Side-chain changes in a nanobody modelled against 3-methyl-2-oxobutanoate hydroxymethyltransferase

The starting design is a 125-residue nanobody whose CDR3 lies along a strand of its target, 3-methyl-2-oxobutanoate hydroxymethyltransferase from Eubacteriales, while CDR2 rests on a neighboring helix. All structures, and all judgments of whether a change helps or harms binding, are computed rather than measured.

Target sequence: MKQTVATLRKMKEEGKKISQLTCYDYTTARLMDEAGIDMILVGDSLGMTMQGYNDTLPVTLDEMIVYGRSVARACQNTFVVIDMPFMSYQISPAQALESAGRIMKEAPGAGAVKLEGGALMAPQIKAITDAGIPVVAHIGMTPQSVNAFGGFKVQGKGEVNAERVLQDALAVQEAGAFAVTLECVPPKLAAL

Starting nanobody: QVQLVESGGGSVQAGGSLRLSCAASGRTSSLFLLAWFRQAPGKERENVAVILASGSATYYAESVKGRFTISRDNAKNTVYLQMNSLKPEDTAVYYCAAEDLEDTPLLIFNAYNYWGQGTQVTVSS

The two are predicted to dock like this:
Amino acid sequence: MKQTVATLRKMKEEGKKISQLTCYDYTTARLMDEAGIDMILVGDSLGMTMQGYNDTLPVTLDEMIVYGRSVARACQNTFVVIDMPFMSYQISPAQALESAGRIMKEAPGAGAVKLEGGALMAPQIKAITDAGIPVVAHIGMTPQSVNAFGGFKVQGKGEVNAERVLQDALAVQEAGAFAVTLECVPPKLAAL
Amino acid sequence: QVQLVESGGGSVQAGGSLRLSCAASGRTSSLFLLAWFRQAPGKERENVAVILASGSATYYAESVKGRFTISRDNAKNTVYLQMNSLKPEDTAVYYCAAEDLEDTPLLIFNAYNYWGQGTQVTVSS
């Protein structure tokens, strides 16, 4: 079944689990699509995983489009979300809309874009969603673990931090995002 | 897996109060968000209030701020909605909902994993 924002919402309301995986290439994406994976994220993590950078900051919009197009082409049913790379949206709502528009036009078949930020990025999210482009927002949520954000701050550990994360989620919802990814650091033996 | 059962609905005069309860059973340890929604006749279902499962943070729709309070009793696995200063516009079926984060880090807004059957609240003028 072809996945859309509407079908994913219905699955959630019906208590069905939504499967999601990361993917960067045509061949793997086709296997995931045939296996019935509901969502694929083409993450800017490809900078580390595929390109060998130490972080994601060098990844360009052109590169995200190349990888995203290949993944979107492979998927008949799977909902494809393409990450907006660092500095492709932070300058202004107009920049964000232009970058998101490029992604949707140049990676046909993509379902949504994803960007990082909570309330601070709400104007960018609104500009994109007002143009009819679905958005997934990415915010920090770490109920058990340490997460470096803007330094070495741990998300969601205290009442103030938890309230801030909830407020960010609600701000991005108000801006029109249909979903939010909560950053959870998987428990590692070293992190305990 | 998780079952939600609402109670406490009924009829009240404008200006009155009601307290709704939502009892959660099953694998409740994995719940992340708990919420109250309402649906008036001929209208779309709307979020009323949200609480983190930890109890540490809450959200209220603008139309109910200052009048409604969401709270949780962890020992009883129960979420409450205290509704004060009720208005005829608050008439609706009220639903308890919960989001389980264990299987996915993704929250889809206005779409929760688990829903109760609903309880009617009627506010007469």

Numbering is sequential along each chain. CDR3 forms backbone hydrogen bonds with target F178, V180 and L182 and reaches the helix bearing R9, K12 and E13, while CDR2 faces target A162, E163 and L170. Each round changes the best nanobody so far, called the template.

Round 1 makes Y59L in CDR2, where the tyrosine packs on target L170. The change is predicted to disfavor binding, and the template stays. The variant has no reliable pose, perhaps because the smaller leucine alone cannot replace the ring's support against the helix.

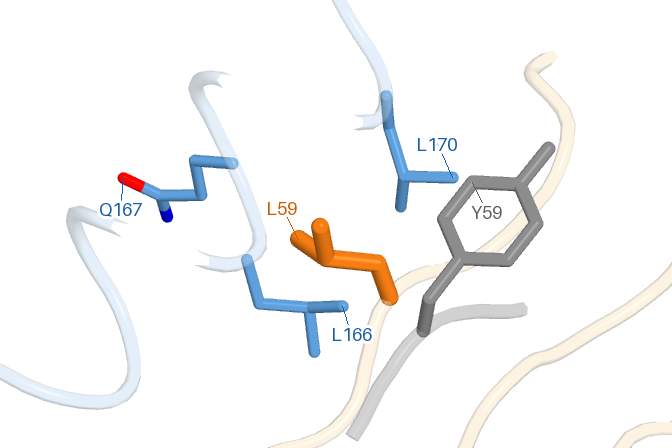
Y59L near target L166, Q167 and L170, with the old side chain gray, the new one orange and target residues blue. In every panel, a dashed line is a polar contact in that particular model; a bond that most other predictions lack is treated as absent in the text.

Round 2 combines A57S/Y59L/N113S. Binder A57 and Y59 rest on target E163 and L170, respectively, and N113 in CDR3 grazes target K12, E13 and G15. Predicted binding is about the same, so the template is kept. In a shifted pose, S57 hydrogen-bonds to target Q167 and L59 lies on target Q173 and E174. CDR3 loses some contacts, which may offset these gains.

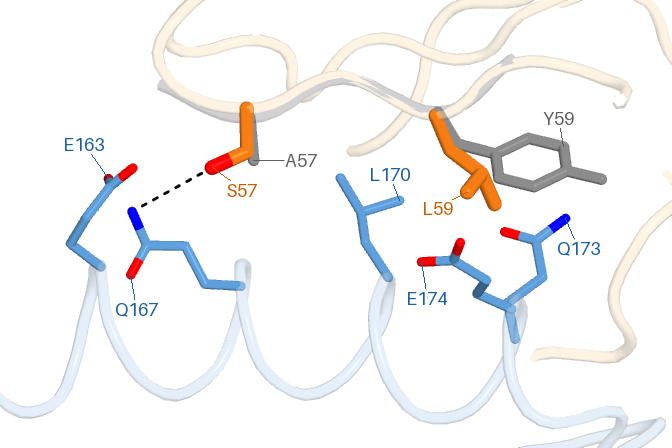
Y59L and A57S near target E163, Q167, L170, Q173 and E174, with the old binder laid onto the new pose.

Round 3 tries Y59L/P105S/F109L. Besides Y59, this replaces P105, whose backbone pairs with target L182, and F109, which packs on target A169, V172, Q173 and A177 through V180. Recognition is expected to improve, and the variant becomes the template. The pose shifts, with L59 on target L170 and E174, while S105 keeps the backbone bond. L109 gives up target A169 and V172 but gains a backbone bond to R9. Because Y59L fares poorly alone, the gain probably depends on its companions.

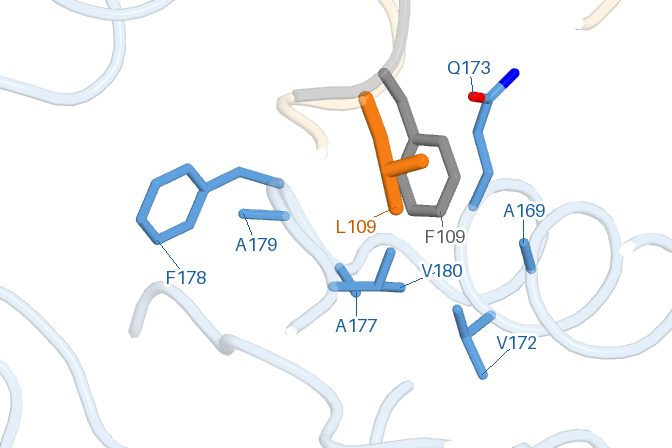
F109L among target A169, V172, Q173 and A177 through V180.

Round 4 makes E99D in CDR3, at a salt bridge with target K12. The model has this change favoring binding, and it is carried forward. D99 keeps the bridge, while framework R45 and K65 now pair with target E13 and E174, respectively. The shorter acid may seat the nanobody better for these charge pairs.

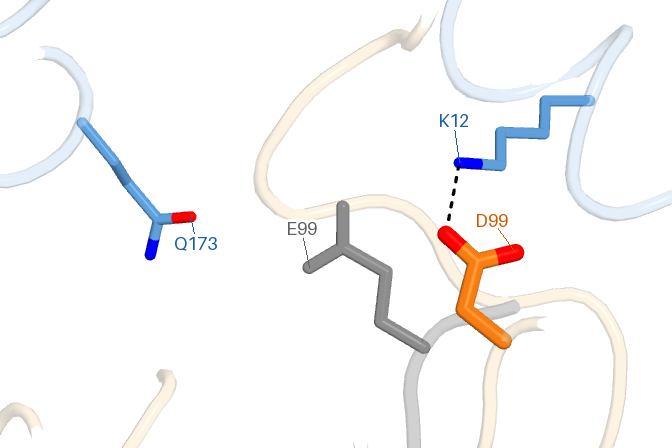
E99D with target K12 and Q173.

Round 5 introduces S54P in CDR2, where serine hydrogen-bonds to target E163. The prediction is a worse binder, and the change is dropped. P54 makes no lasting contact, and binder L52 leaves target L170. Proline cannot donate a hydrogen bond and may also distort the loop.

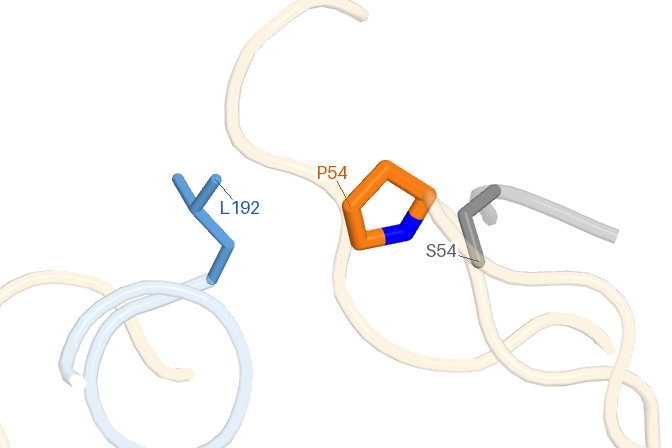
S54P with target L192, the old binder laid onto the new pose.

Round 6 combines L33N in CDR1 with T104N/Y112R in CDR3. The old residues only brush target L170, L182 and E13, respectively. Recognition is expected to deteriorate sharply, so the template stands. No dependable pose emerges. Such light contacts do not explain the loss, although these residues might support the loops' shape.

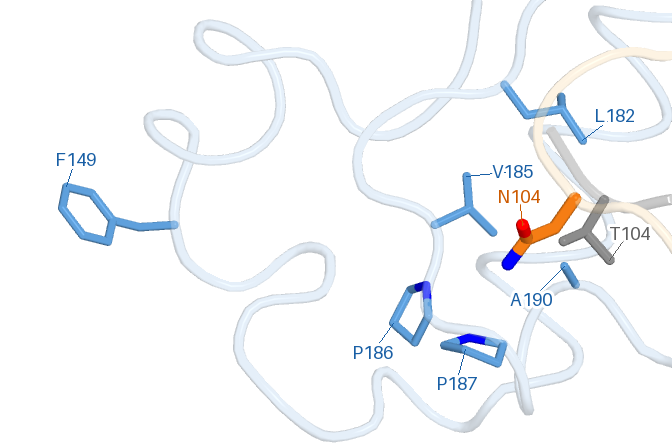
T104N near target F149, L182, V185, P186, P187 and A190.

Round 7 makes S105A/I108V/L109F. S105 pairs with the backbone of target L182, I108 packs on target R9, K12 and I18, and L109 covers target Q173 and A177 through V180. The set is predicted to disfavor binding strongly and is discarded. The backbone bonds persist and F109 regains target A169 and V172, but V108 packs only on R9. Either the shorter valine or the bulkier ring could be responsible, and A105 cannot be excluded.

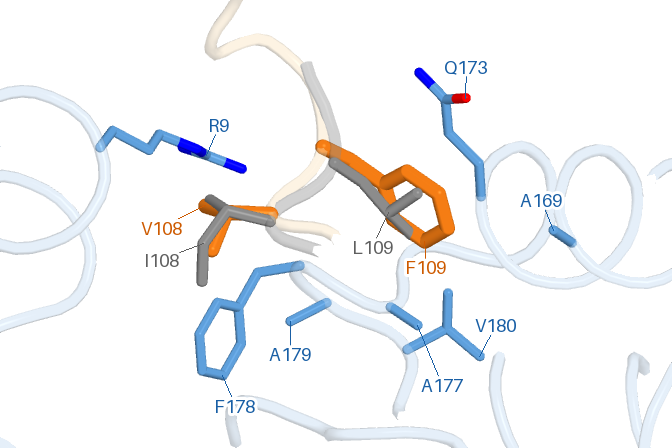
L109F and I108V with target R9, A169, Q173 and A177 through V180.

Round 8 tests N113S alone, where asparagine skims target K12 and E13. The result is a better predicted binder, which becomes the template. Serine skims the same residues, so the contacts leave the gain unexplained.

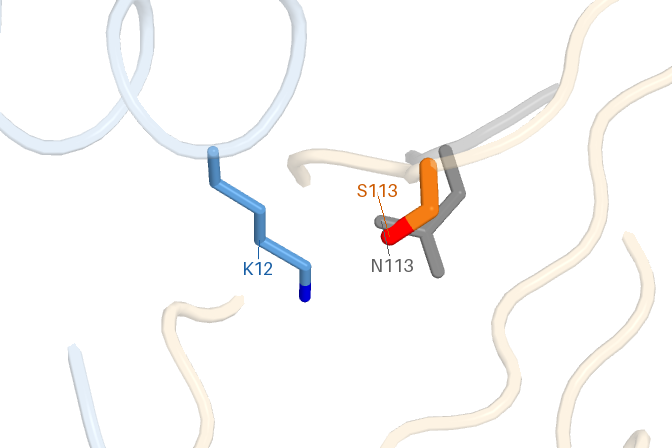
N113S beside target K12.

Round 9 makes L101V at a CDR3 position with no persistent target contact. Recognition is computed to deteriorate, and the change is not kept. Valine also makes no lasting contact, so any effect is presumably indirect.

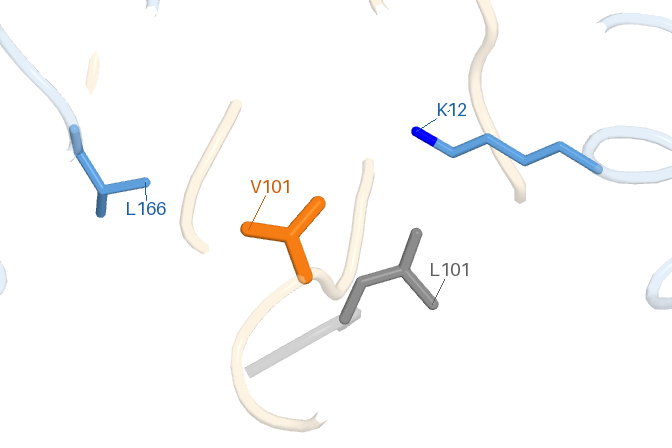
L101V with target K12 and L166.

Round 10 joins F32L/A57S/L101V. F32 in CDR1 packs on target L166, A57 lightly meets target Q167 and L170, and L101 has no regular partner. Together the changes favor predicted binding, giving a new template. L32 leaves the target, S57 remains peripheral and V101 grazes target L182, whose backbone bond passes from binder S105 to T104. CDR3 may settle differently along the strand. L101V is unfavorable alone, and no single change can take the credit.

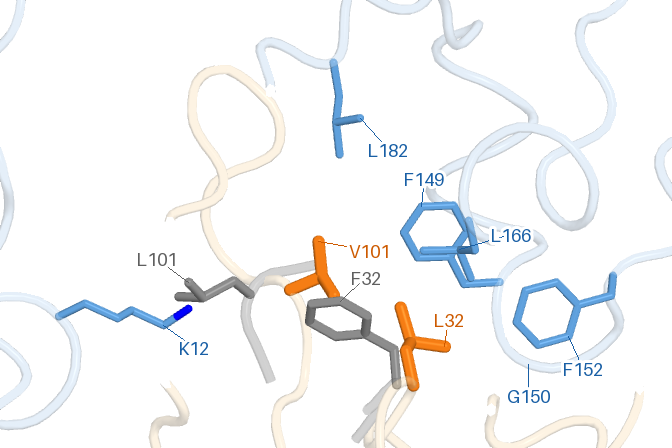
F32L and L101V with target K12, F149, G150, F152, L166 and L182.

Round 11 makes D99N/L109K/N110S. D99 bridges to target K12, L109 packs on target Q173 and A177 through V180, and N110 hydrogen-bonds to target Q173. The model gives a far worse binder, and the template is retained. No credible pose remains. Neutralizing the acid, placing a charge on a largely nonpolar patch and shortening a hydrogen-bonding side chain could each contribute.

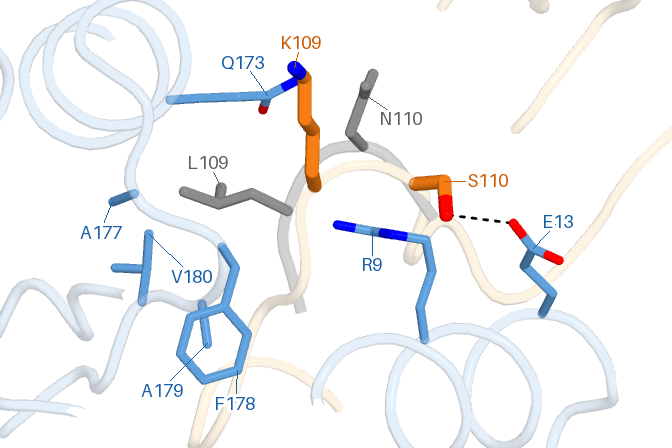
L109K and N110S with target R9, E13, Q173 and A177 through V180.

Round 12 introduces L107Q, where leucine packs on target V180 and pairs with its backbone. Recognition is expected to weaken, so leucine stays. Q107 preserves both interactions, while the bond to target L182 returns from binder T104 to S105. A polar amide probably suits the valine surface less well.

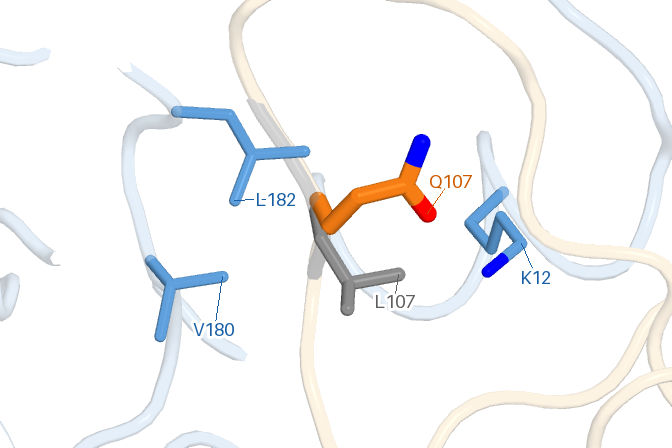
L107Q with target K12, V180 and L182.

Round 13 makes L52M in CDR2, where leucine lies on target L166, Q167 and L170. The change disfavors binding in the model and is set aside. Methionine keeps these contacts and also reaches target E163. The extra reach evidently does not help, possibly because a flexible chain fits the helix less snugly than a branched one.

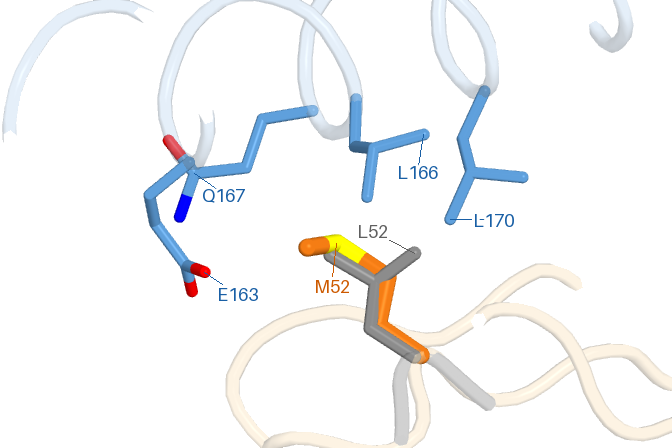
L52M against target E163, L166, Q167 and L170.

Round 14 combines S56R/T58A/Y112E. S56 hydrogen-bonds to target E163, while T58 and Y112 just reach target L170 and E13, respectively. A far worse binder is predicted, leaving the template in place. The pose cannot be assigned with confidence. Arginine may be too bulky despite its complementary charge, and E112 may repel target E13, but the effects are not separated.

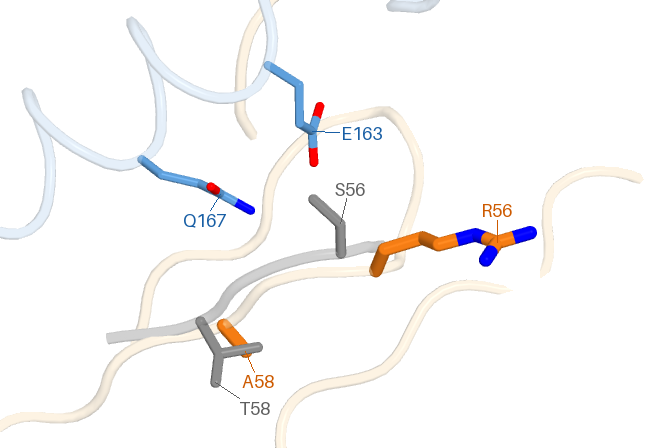
S56R and T58A near target E163 and Q167, with the variant laid onto the earlier design's pose.

Round 15 makes S105G, where serine sits loosely beside target Q20 and V180 through L182. Predicted recognition deteriorates, and serine is retained. G105 takes over the L182 backbone bond from binder T104, and binder I108 stops packing on target K12. Glycine may leave the loop too flexible.

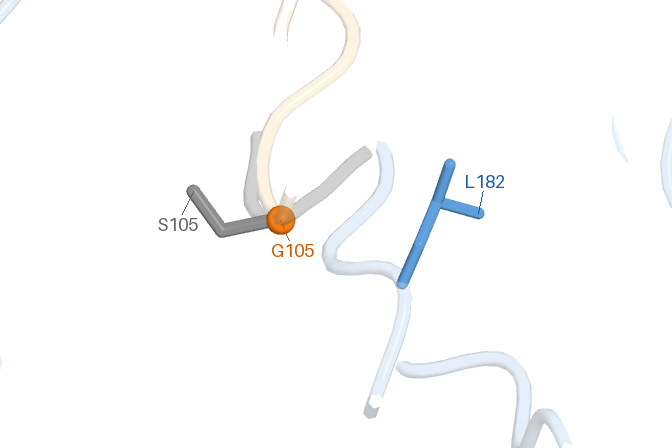
S105G beside target L182.

Round 16 tries S54F/L59V/L107V. S54 hydrogen-bonds to target E163, L59 packs on target Q173 and E174, and L107 lies on target V180. The set is computed to disfavor binding strongly and is not adopted. F54 packs on target A162, E163 and L166, V59 moves to target L170, and V107 adds target L182. Both S54 and S56 lose their hydrogen bonds to target E163, a cost the new packing may not repay, although no change is isolated.

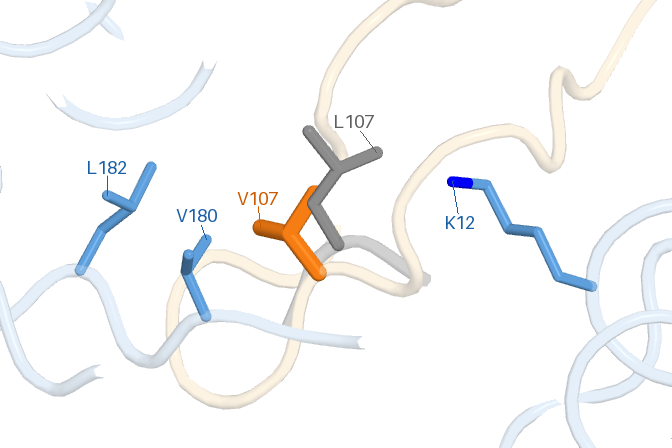
L107V with target K12, V180 and L182.

The best design is the round 10 template, carrying F32L/A57S/Y59L/E99D/L101V/P105S/F109L/N113S. Its modelled interface is confident, and its predicted binding is far better than that of the start.

Final nanobody: QVQLVESGGGSVQAGGSLRLSCAASGRTSSLLLLAWFRQAPGKERENVAVILASGSSTLYAESVKGRFTISRDNAKNTVYLQMNSLKPEDTAVYYCAADDVEDTSLLILNAYSYWGQGTQVTVSS

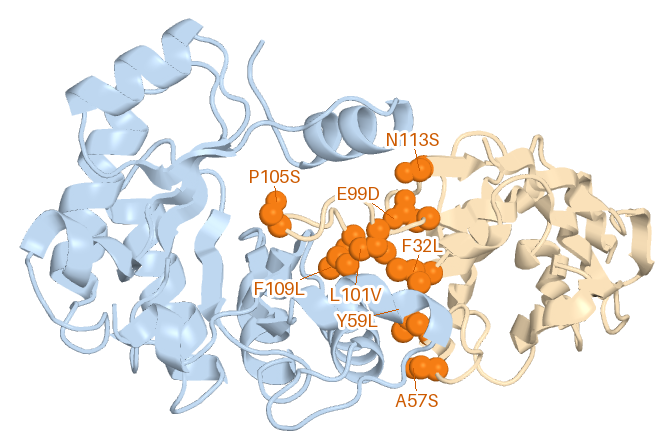
The whole final complex, with the target pale blue, the binder pale orange and side chains that differ from the start as orange spheres.

For this target, the predictions favor a CDR3 that pairs with the backbone of target F178, V180 and L182 and presents aliphatic side chains at binder positions 106 to 109. Leucine is preferred to glutamine at 107, while I108 and L109 are supported only by combined changes. Aspartate at binder 99 suits target K12, framework R45 and K65 meet target E13 and E174, N110 bonds to target Q173, and serine does well at 105 and 113. Along the target helix from E163 to E174, the favored CDR2 has leucine at 52, serines at 54 and 56 bonding to E163, and leucine at 59 when accompanied by the CDR3 changes. The predictions argue against proline at 54, methionine at 52, glycine at 105, and Y59L or L101V alone. Less directly, they discourage bulky replacements for the CDR2 serines and a charge at 109. Added contacts do not by themselves bring better predicted binding.